The surface covered by this nanobody is largely helical. It belongs to a DUF222 domain-containing protein from an unclassified Microbacterium, and it mixes hydrophobic side chains with arginines and acidic residues.

Target sequence: MSTRPAAPRRRDTRSRGAVLRELERIRARIAALQAEELGLLARADAIAAEQTARVPSSAGREREMPLREMAAEVGTVLRRSDRVIQDRLHDATVLVTGFPATVAALRSGAIDTSHVR

Starting nanobody: QVKLEESGGGLVQAGGSLRLSCAASERTVIAYDMAWFRQAPGAEREFVAVITAVGGRTYYADSVKGRFTISRDNAKVTVYLQMNNLKREDTAVYFCAVNLFLLGLRTPADYSYWGQGTQVTVSS

Modelled complex:
Amino acid sequence: MSTRPAAPRRRDTRSRGAVLRELERIRARIAALQAEELGLLARADAIAAEQTARVPSSAGREREMPLREMAAEVGTVLRRSDRVIQDRLHDATVLVTGFPATVAALRSGAIDTSHVR
Amino acid sequence: QVKLEESGGGLVQAGGSLRLSCAASERTVIAYDMAWFRQAPGAEREFVAVITAVGGRTYYADSVKGRFTISRDNAKVTVYLQMNNLKREDTAVYFCAVNLFLLGLRTPADYSYWGQGTQVTVSS
Repeated sequence: MSTRPAAPRRRDTRSRGAVLRELERIRARIAALQAEELGLLARADAIAAEQTARVPSSAGREREMPLREMAAEVGTVLRRSDRVIQDRLHDATVLVTGFPATVAALRSGAIDTSHVR
Repeated sequence: QVKLEESGGGLVQAGGSLRLSCAASERTVIAYDMAWFRQAPGAEREFVAVITAVGGRTYYADSVKGRFTISRDNAKVTVYLQMNNLKREDTAVYFCAVNLFLLGLRTPADYSYWGQGTQVTVSS
């Protein structure tokens, strides 16, 4: 059983400005968490690909099973169909490997930084 | 602050074609699913088509399958809807939408940002 840190102090949201600043901060944290999720989905895709590489090249349909199994398991965790998850595993891999500046922008909490490279 | 701007709507005769465009203001939008929905007068907003993030997989409502094609240009952060063989029942305001949850669904409640819509009117 892990030790739980002390509860953080409540932020002051008594003014309109304070509420707006906190909303902006929350939006940035959501984007950063989405970048972490992309990383995990790309890792799941890589695990499935490694498992597929162990299936004989002559096996045809059996070569699809590692991806289907991974997608079903991730789908159980995330409460989404295995088809949706298969799409997201592929998309995450493409984003992580082919669009690193976009992923970095998400990780930094910048959802509207189209000029970041 | 994602902004979506649709264009390409208009009046067309049944059997004709239109191409809708939706440009997004933020490059990070390519990490998310983009979809088209439509709303006829007096009806609820209904799903038309979705294209997944960067990977380009597409899904369509049964009523438009075979006639409509969704596509995206990631460099322009733009999604398109090519509508062929238009029918009177396709008359609606067409909305572009982005799902920022990374695990796209096909209901309006799953979408966080919406364009203002573009009118498509199919005459007899």

No binder here has been made or tested; all structures and binding effects are computed. Numbering is sequential along each chain and follows no antibody scheme. Each variant is built from and compared with the current lead, initially the starting nanobody.

Mutating the binder's threonine 52 to isoleucine and alanine 53 to valine in CDR2, with phenylalanine 101 to threonine in CDR3, is predicted to impair binding. Neither this variant nor its parent can be placed reliably on the target, so contacts cannot explain the difference.

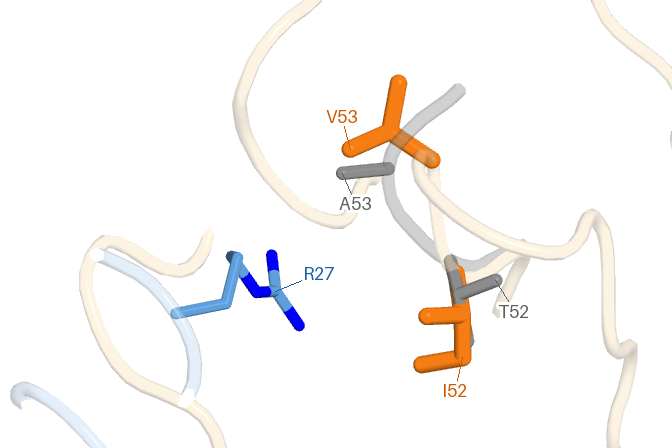
Threonine 52 to isoleucine and alanine 53 to valine with target Arg27, the old binder overlaid on the new pose; old side chains are gray, new ones orange and target residues blue. Each close-up shows one of several predicted models, with close polar atoms joined by dashes; the text follows the consensus of the predictions, so the two can differ.

With aspartate 33 to tyrosine in CDR1, plus leucine 103 to phenylalanine and arginine 106 to glycine in CDR3, predicted affinity increases. A defined pose emerges: binder Phe103 rests against target Arg80, Val84 and Arg88, Tyr33 grazes target Asp87 and Asp91, and Gly106 makes no consistent contact. Aromatic rings pack well against arginine, and removing Asp33 may relieve repulsion from the target aspartates, though neither effect is isolated. This variant becomes the current lead.

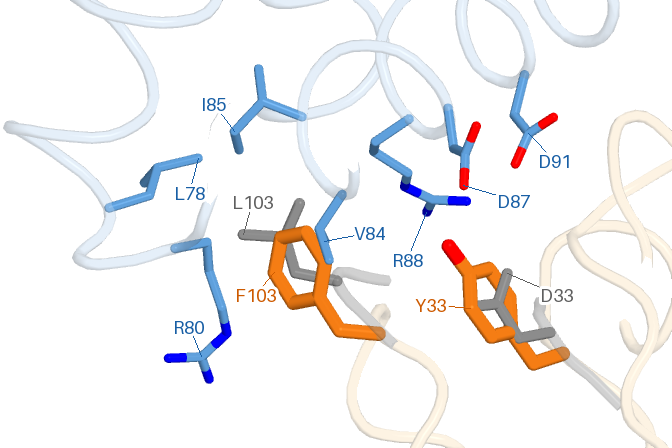
Leucine 103 to phenylalanine and aspartate 33 to tyrosine, with target Arg80, Val84, Asp87, Arg88 and Asp91.

A variant combining isoleucine 30 to serine in CDR1 with leucine 100 to glycine and leucine 102 to tyrosine in CDR3 ranks lower. In the current lead, Ile30 lies against target Leu95, Phe99 and Thr102, the Leu100 backbone hydrogen-bonds to target Gln34, and Leu102 contacts target Gln34 and Arg88. The pose becomes uncertain, perhaps through lost hydrophobic packing or a more flexible CDR3.

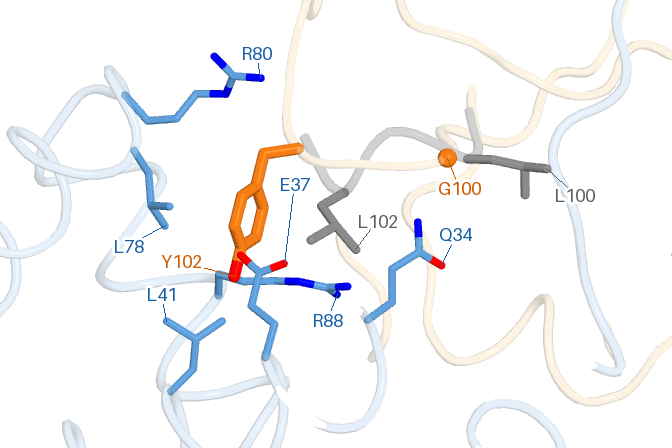
Leucine 102 to tyrosine and leucine 100 to glycine, with target Gln34, Glu37 and Arg88.

Two CDR1 mutations, threonine 28 to valine and tyrosine 33 to asparagine, are predicted to weaken binding greatly. Thr28 had contacted target Leu106, which valine should suit, and Tyr33 had only brushed the target aspartates. These contacts do little to explain why no dependable pose remains.

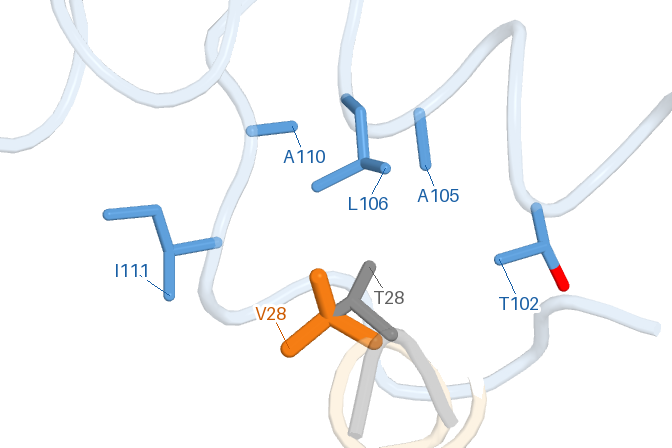
Threonine 28 to valine, overlaid on the earlier pose with target Thr102, Ala105 and Leu106.

Changing isoleucine 30 to arginine and, in CDR2, arginine 57 to isoleucine sharply decreases predicted affinity. Binder Arg57 had formed a salt bridge with target Asp87, despite the like charge of target Arg83 nearby. Removing that bridge while bringing a charge to the hydrophobic patch around target Phe99 may explain the poorly defined complex.

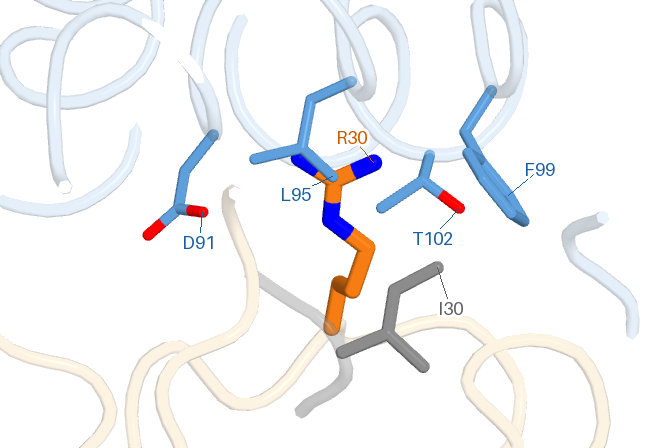
Isoleucine 30 to arginine, overlaid on the earlier pose with target Leu95, Phe99 and Thr102.

Glutamate 26 to histidine with alanine 31 to glutamate, both in CDR1, is predicted to destabilize the complex severely. Glu26 had sat near the like-charged target Asp112 but also hydrogen-bonded to the backbone of target Thr113. Ala31 had touched target Leu95, probably a poor neighbor for a carboxylate. The variant has no reliable placement.

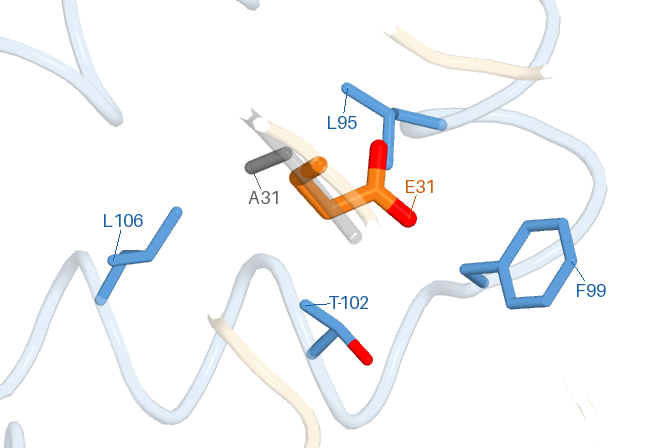
Alanine 31 to glutamate, overlaid on the earlier pose with target Leu95 and Phe99.

Pairing arginine 57 to glutamate with leucine 102 to glutamate gives a variant that ranks far lower. Its pose is unresolved, but in the old arrangement Glu57 would face target Asp87, turning attraction into repulsion. Any pairing of Glu102 with target Arg88 apparently fails to compensate.

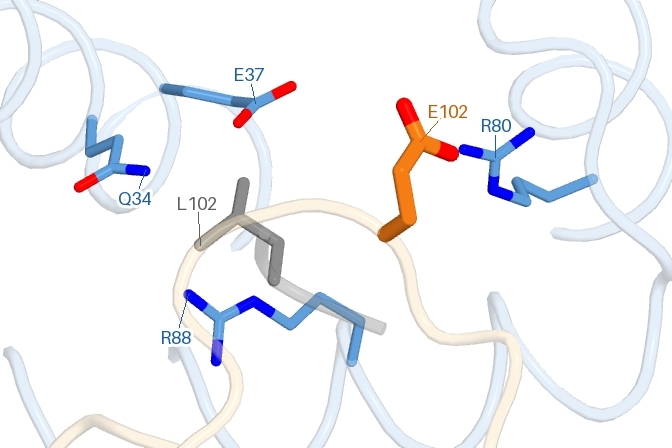
Leucine 102 to glutamate, overlaid on the earlier pose with target Gln34, Glu37, Arg80 and Arg88.

Together, glutamate 26 to asparagine, isoleucine 30 to asparagine and arginine 57 to histidine are predicted to impair binding greatly. No clear pose survives. Asparagine is a polar substitute for the packed Ile30, and histidine, shorter than arginine and mostly neutral, is unlikely to preserve the bridge to target Asp87.

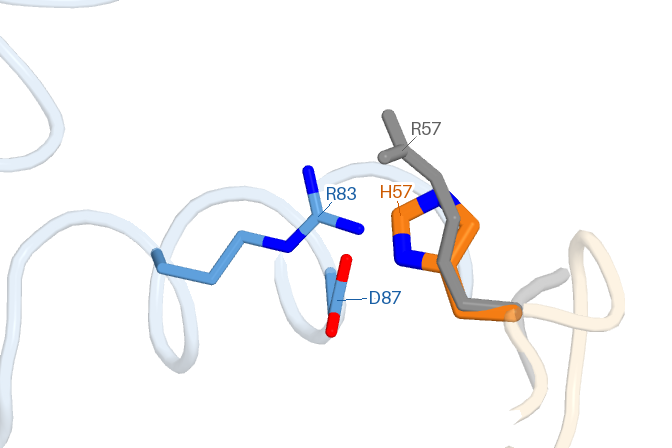
Arginine 57 to histidine, overlaid on the earlier pose with target Arg83 and Asp87.

When the binder carries arginine 27 to asparagine in CDR1 and leucine 102 to tyrosine, predicted affinity decreases steeply. Its Arg27 had reached target Val116, which asparagine may be too short to do, and tyrosine may crowd the space beside target Gln34 and Arg88. The new placement is too uncertain to tell.

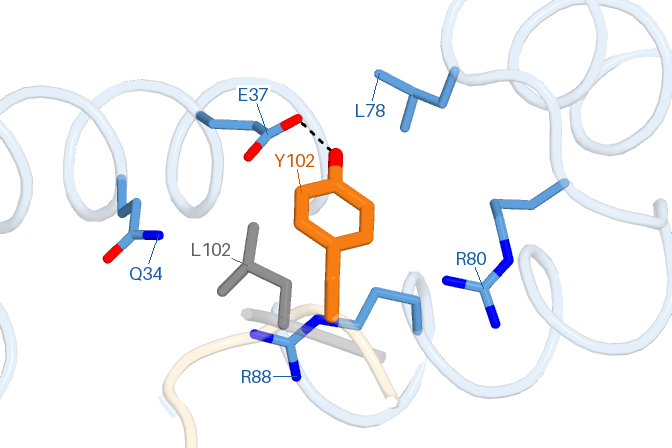
Leucine 102 to tyrosine, with target Gln34, Glu37, Leu78, Arg80 and Arg88.

Isoleucine 30 to valine, tyrosine 33 to valine and, in CDR2, glycine 56 to serine are jointly predicted to weaken binding. Gly56 had skimmed target His90 and Asp91. Adding a side chain there while trimming two others may spoil the fit, and the pose is again indistinct.

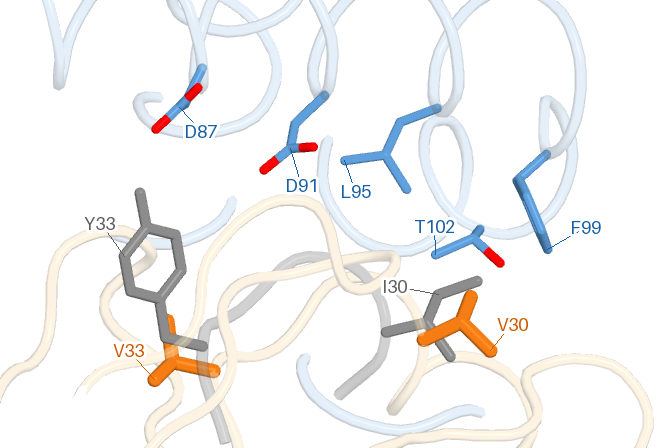
Isoleucine 30 to valine and tyrosine 33 to valine, with target Asp87, Asp91, Leu95 and Phe99.

The variant with alanine 31 to glycine, glycine 56 to asparagine and leucine 102 to tyrosine ranks much lower. It removes the methyl group beside target Leu95 and adds bulk at two other contact points. Any of these could account for its lack of a settled pose.

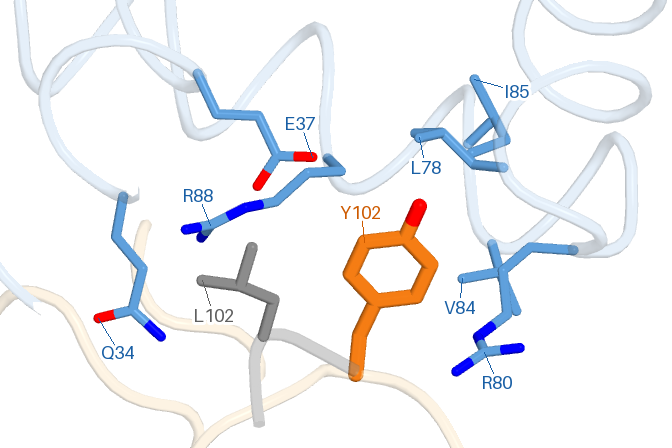
Leucine 102 to tyrosine, overlaid on the earlier pose with target Gln34, Arg80, Val84 and Arg88.

In CDR3, asparagine 99 to glutamine and leucine 100 to phenylalanine are predicted to strengthen binding greatly. Where Leu100 offered a backbone hydrogen bond to target Gln34, Phe100 nestles against target Gln34, Leu38 and Leu106, and its backbone bonds to target Arg88. The ring plausibly fills this partly hydrophobic site better. Binder position 99 has no persistent contact before or after, although it could influence loop shape.

The pose also shifts. Binder Arg27 gains packing with target Thr102 and Ala105, and Thr52 with target Asp87, while Ile30 leaves target Leu95 and Thr102 and Tyr32 loses its hydrogen bond to target Gln34. Both mutations are carried forward in the current lead.

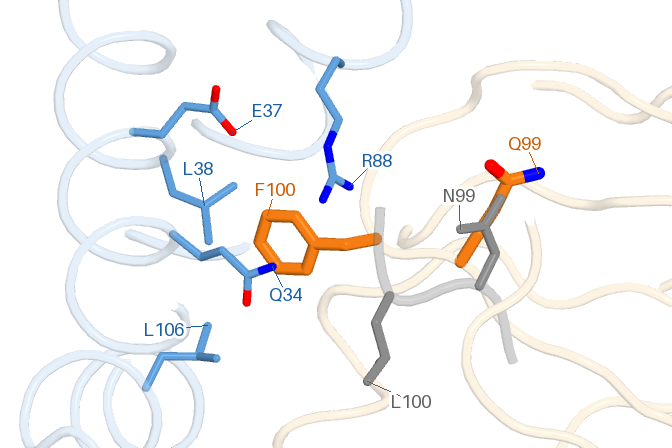
Leucine 100 to phenylalanine and asparagine 99 to glutamine, with target Gln34, Leu38, Arg88 and Leu106.

Mutating phenylalanine 100 to tyrosine and phenylalanine 101 to serine is predicted to destabilize the complex greatly. Tyr100 loses the ring packing and reverts to a backbone bond with target Gln34. Phe101 had lain among target Glu37, Leu78, Arg80, Val84, Ile85 and Arg88, whereas Ser101 only grazes Gln34. Binder Ile30 and Tyr32 regain their earlier contacts as Arg27 leaves target Ala101, Thr102 and Ala105. Both the added hydroxyl at 100 and the missing ring at 101 may contribute.

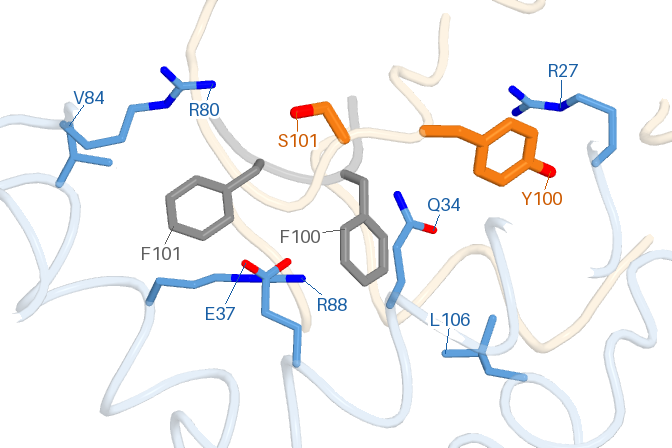
Phenylalanine 101 to serine and phenylalanine 100 to tyrosine, with target Gln34, Val84, Arg88 and Leu106.

With phenylalanine 100 to valine and phenylalanine 103 to leucine, predicted affinity decreases sharply. Val100 makes only the backbone bond to target Gln34, probably being too short to reach the target leucines. Leu103 trades packing against target Arg80 for a backbone hydrogen bond. In the shifted pose, binder Leu102 gains contact with target Arg88, but Arg27 again loses its packing.

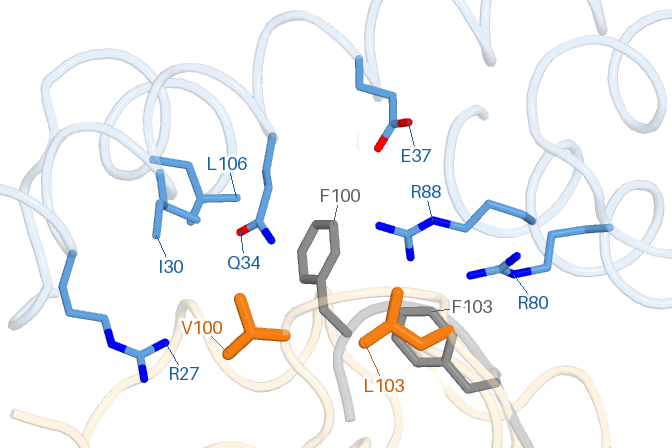
Phenylalanine 100 to valine and phenylalanine 103 to leucine, with target Gln34, Arg80, Arg88 and Leu106.

A variant bearing glutamate 26 to tyrosine, isoleucine 30 to glutamate and leucine 102 to isoleucine ranks far lower. The original residues had contacted target Asp112, Phe99 and Val84, respectively, with the Leu102 backbone also bonding to target Arg80. A charge beside Phe99 or altered branching in CDR3 could explain why the pose becomes unreliable.

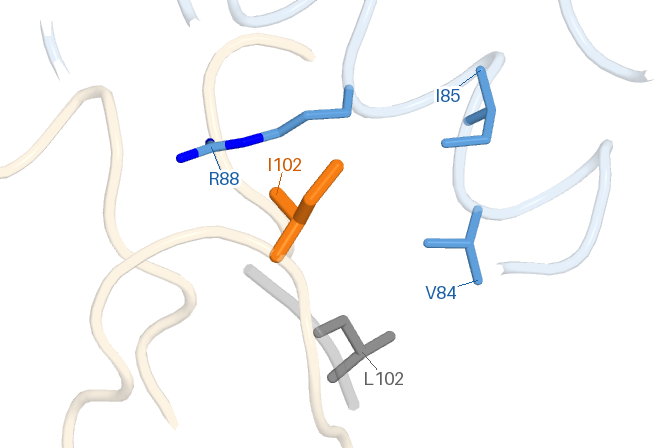
Leucine 102 to isoleucine, overlaid on the earlier pose with target Val84, Ile85 and Arg88.

The best design overall therefore carries Tyr33, Gln99, Phe100, Phe103 and Gly106. It ranks far higher than the start, and its interface is predicted with moderate confidence.

Final nanobody: QVKLEESGGGLVQAGGSLRLSCAASERTVIAYYMAWFRQAPGAEREFVAVITAVGGRTYYADSVKGRFTISRDNAKVTVYLQMNNLKREDTAVYFCAVQFFLFGLGTPADYSYWGQGTQVTVSS

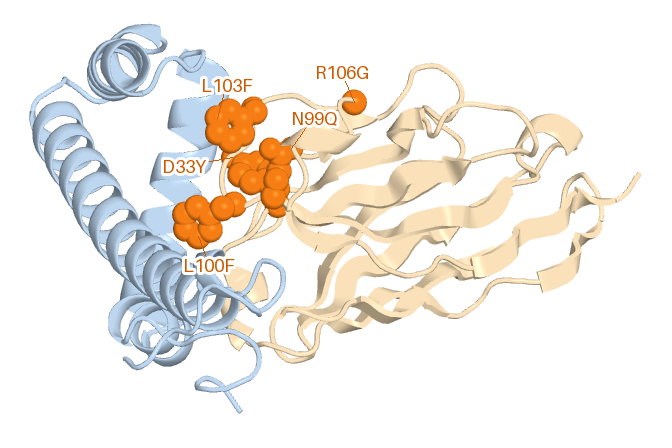
The whole final complex, with the target pale blue, the binder pale orange and side chains that differ from the start as orange spheres.

Because mutations always came in groups, preferences at single positions remain inferences. The predictions favor a hydrophobic, aromatic CDR3: Phe100 against target Gln34, Leu38 and Leu106, Phe101 among target Leu78, Val84 and Ile85, Leu102 on target Val84, and Phe103 on target Arg80. In CDR2 they favor partners for the target's aspartates, with a salt bridge from Arg57 and a hydrogen bond from Tyr59 to Asp87, and backbone bonds from Ala53 and Val54 to Asp91. In CDR1 they favor the long Arg27 across target Ala101, Thr102 and Ala105, and the nonpolar Ile30 beside target Phe99. They argue against smaller or more polar residues at binder positions 30, 100 and 101, against replacing Leu102, and against removing the positive charge at 57.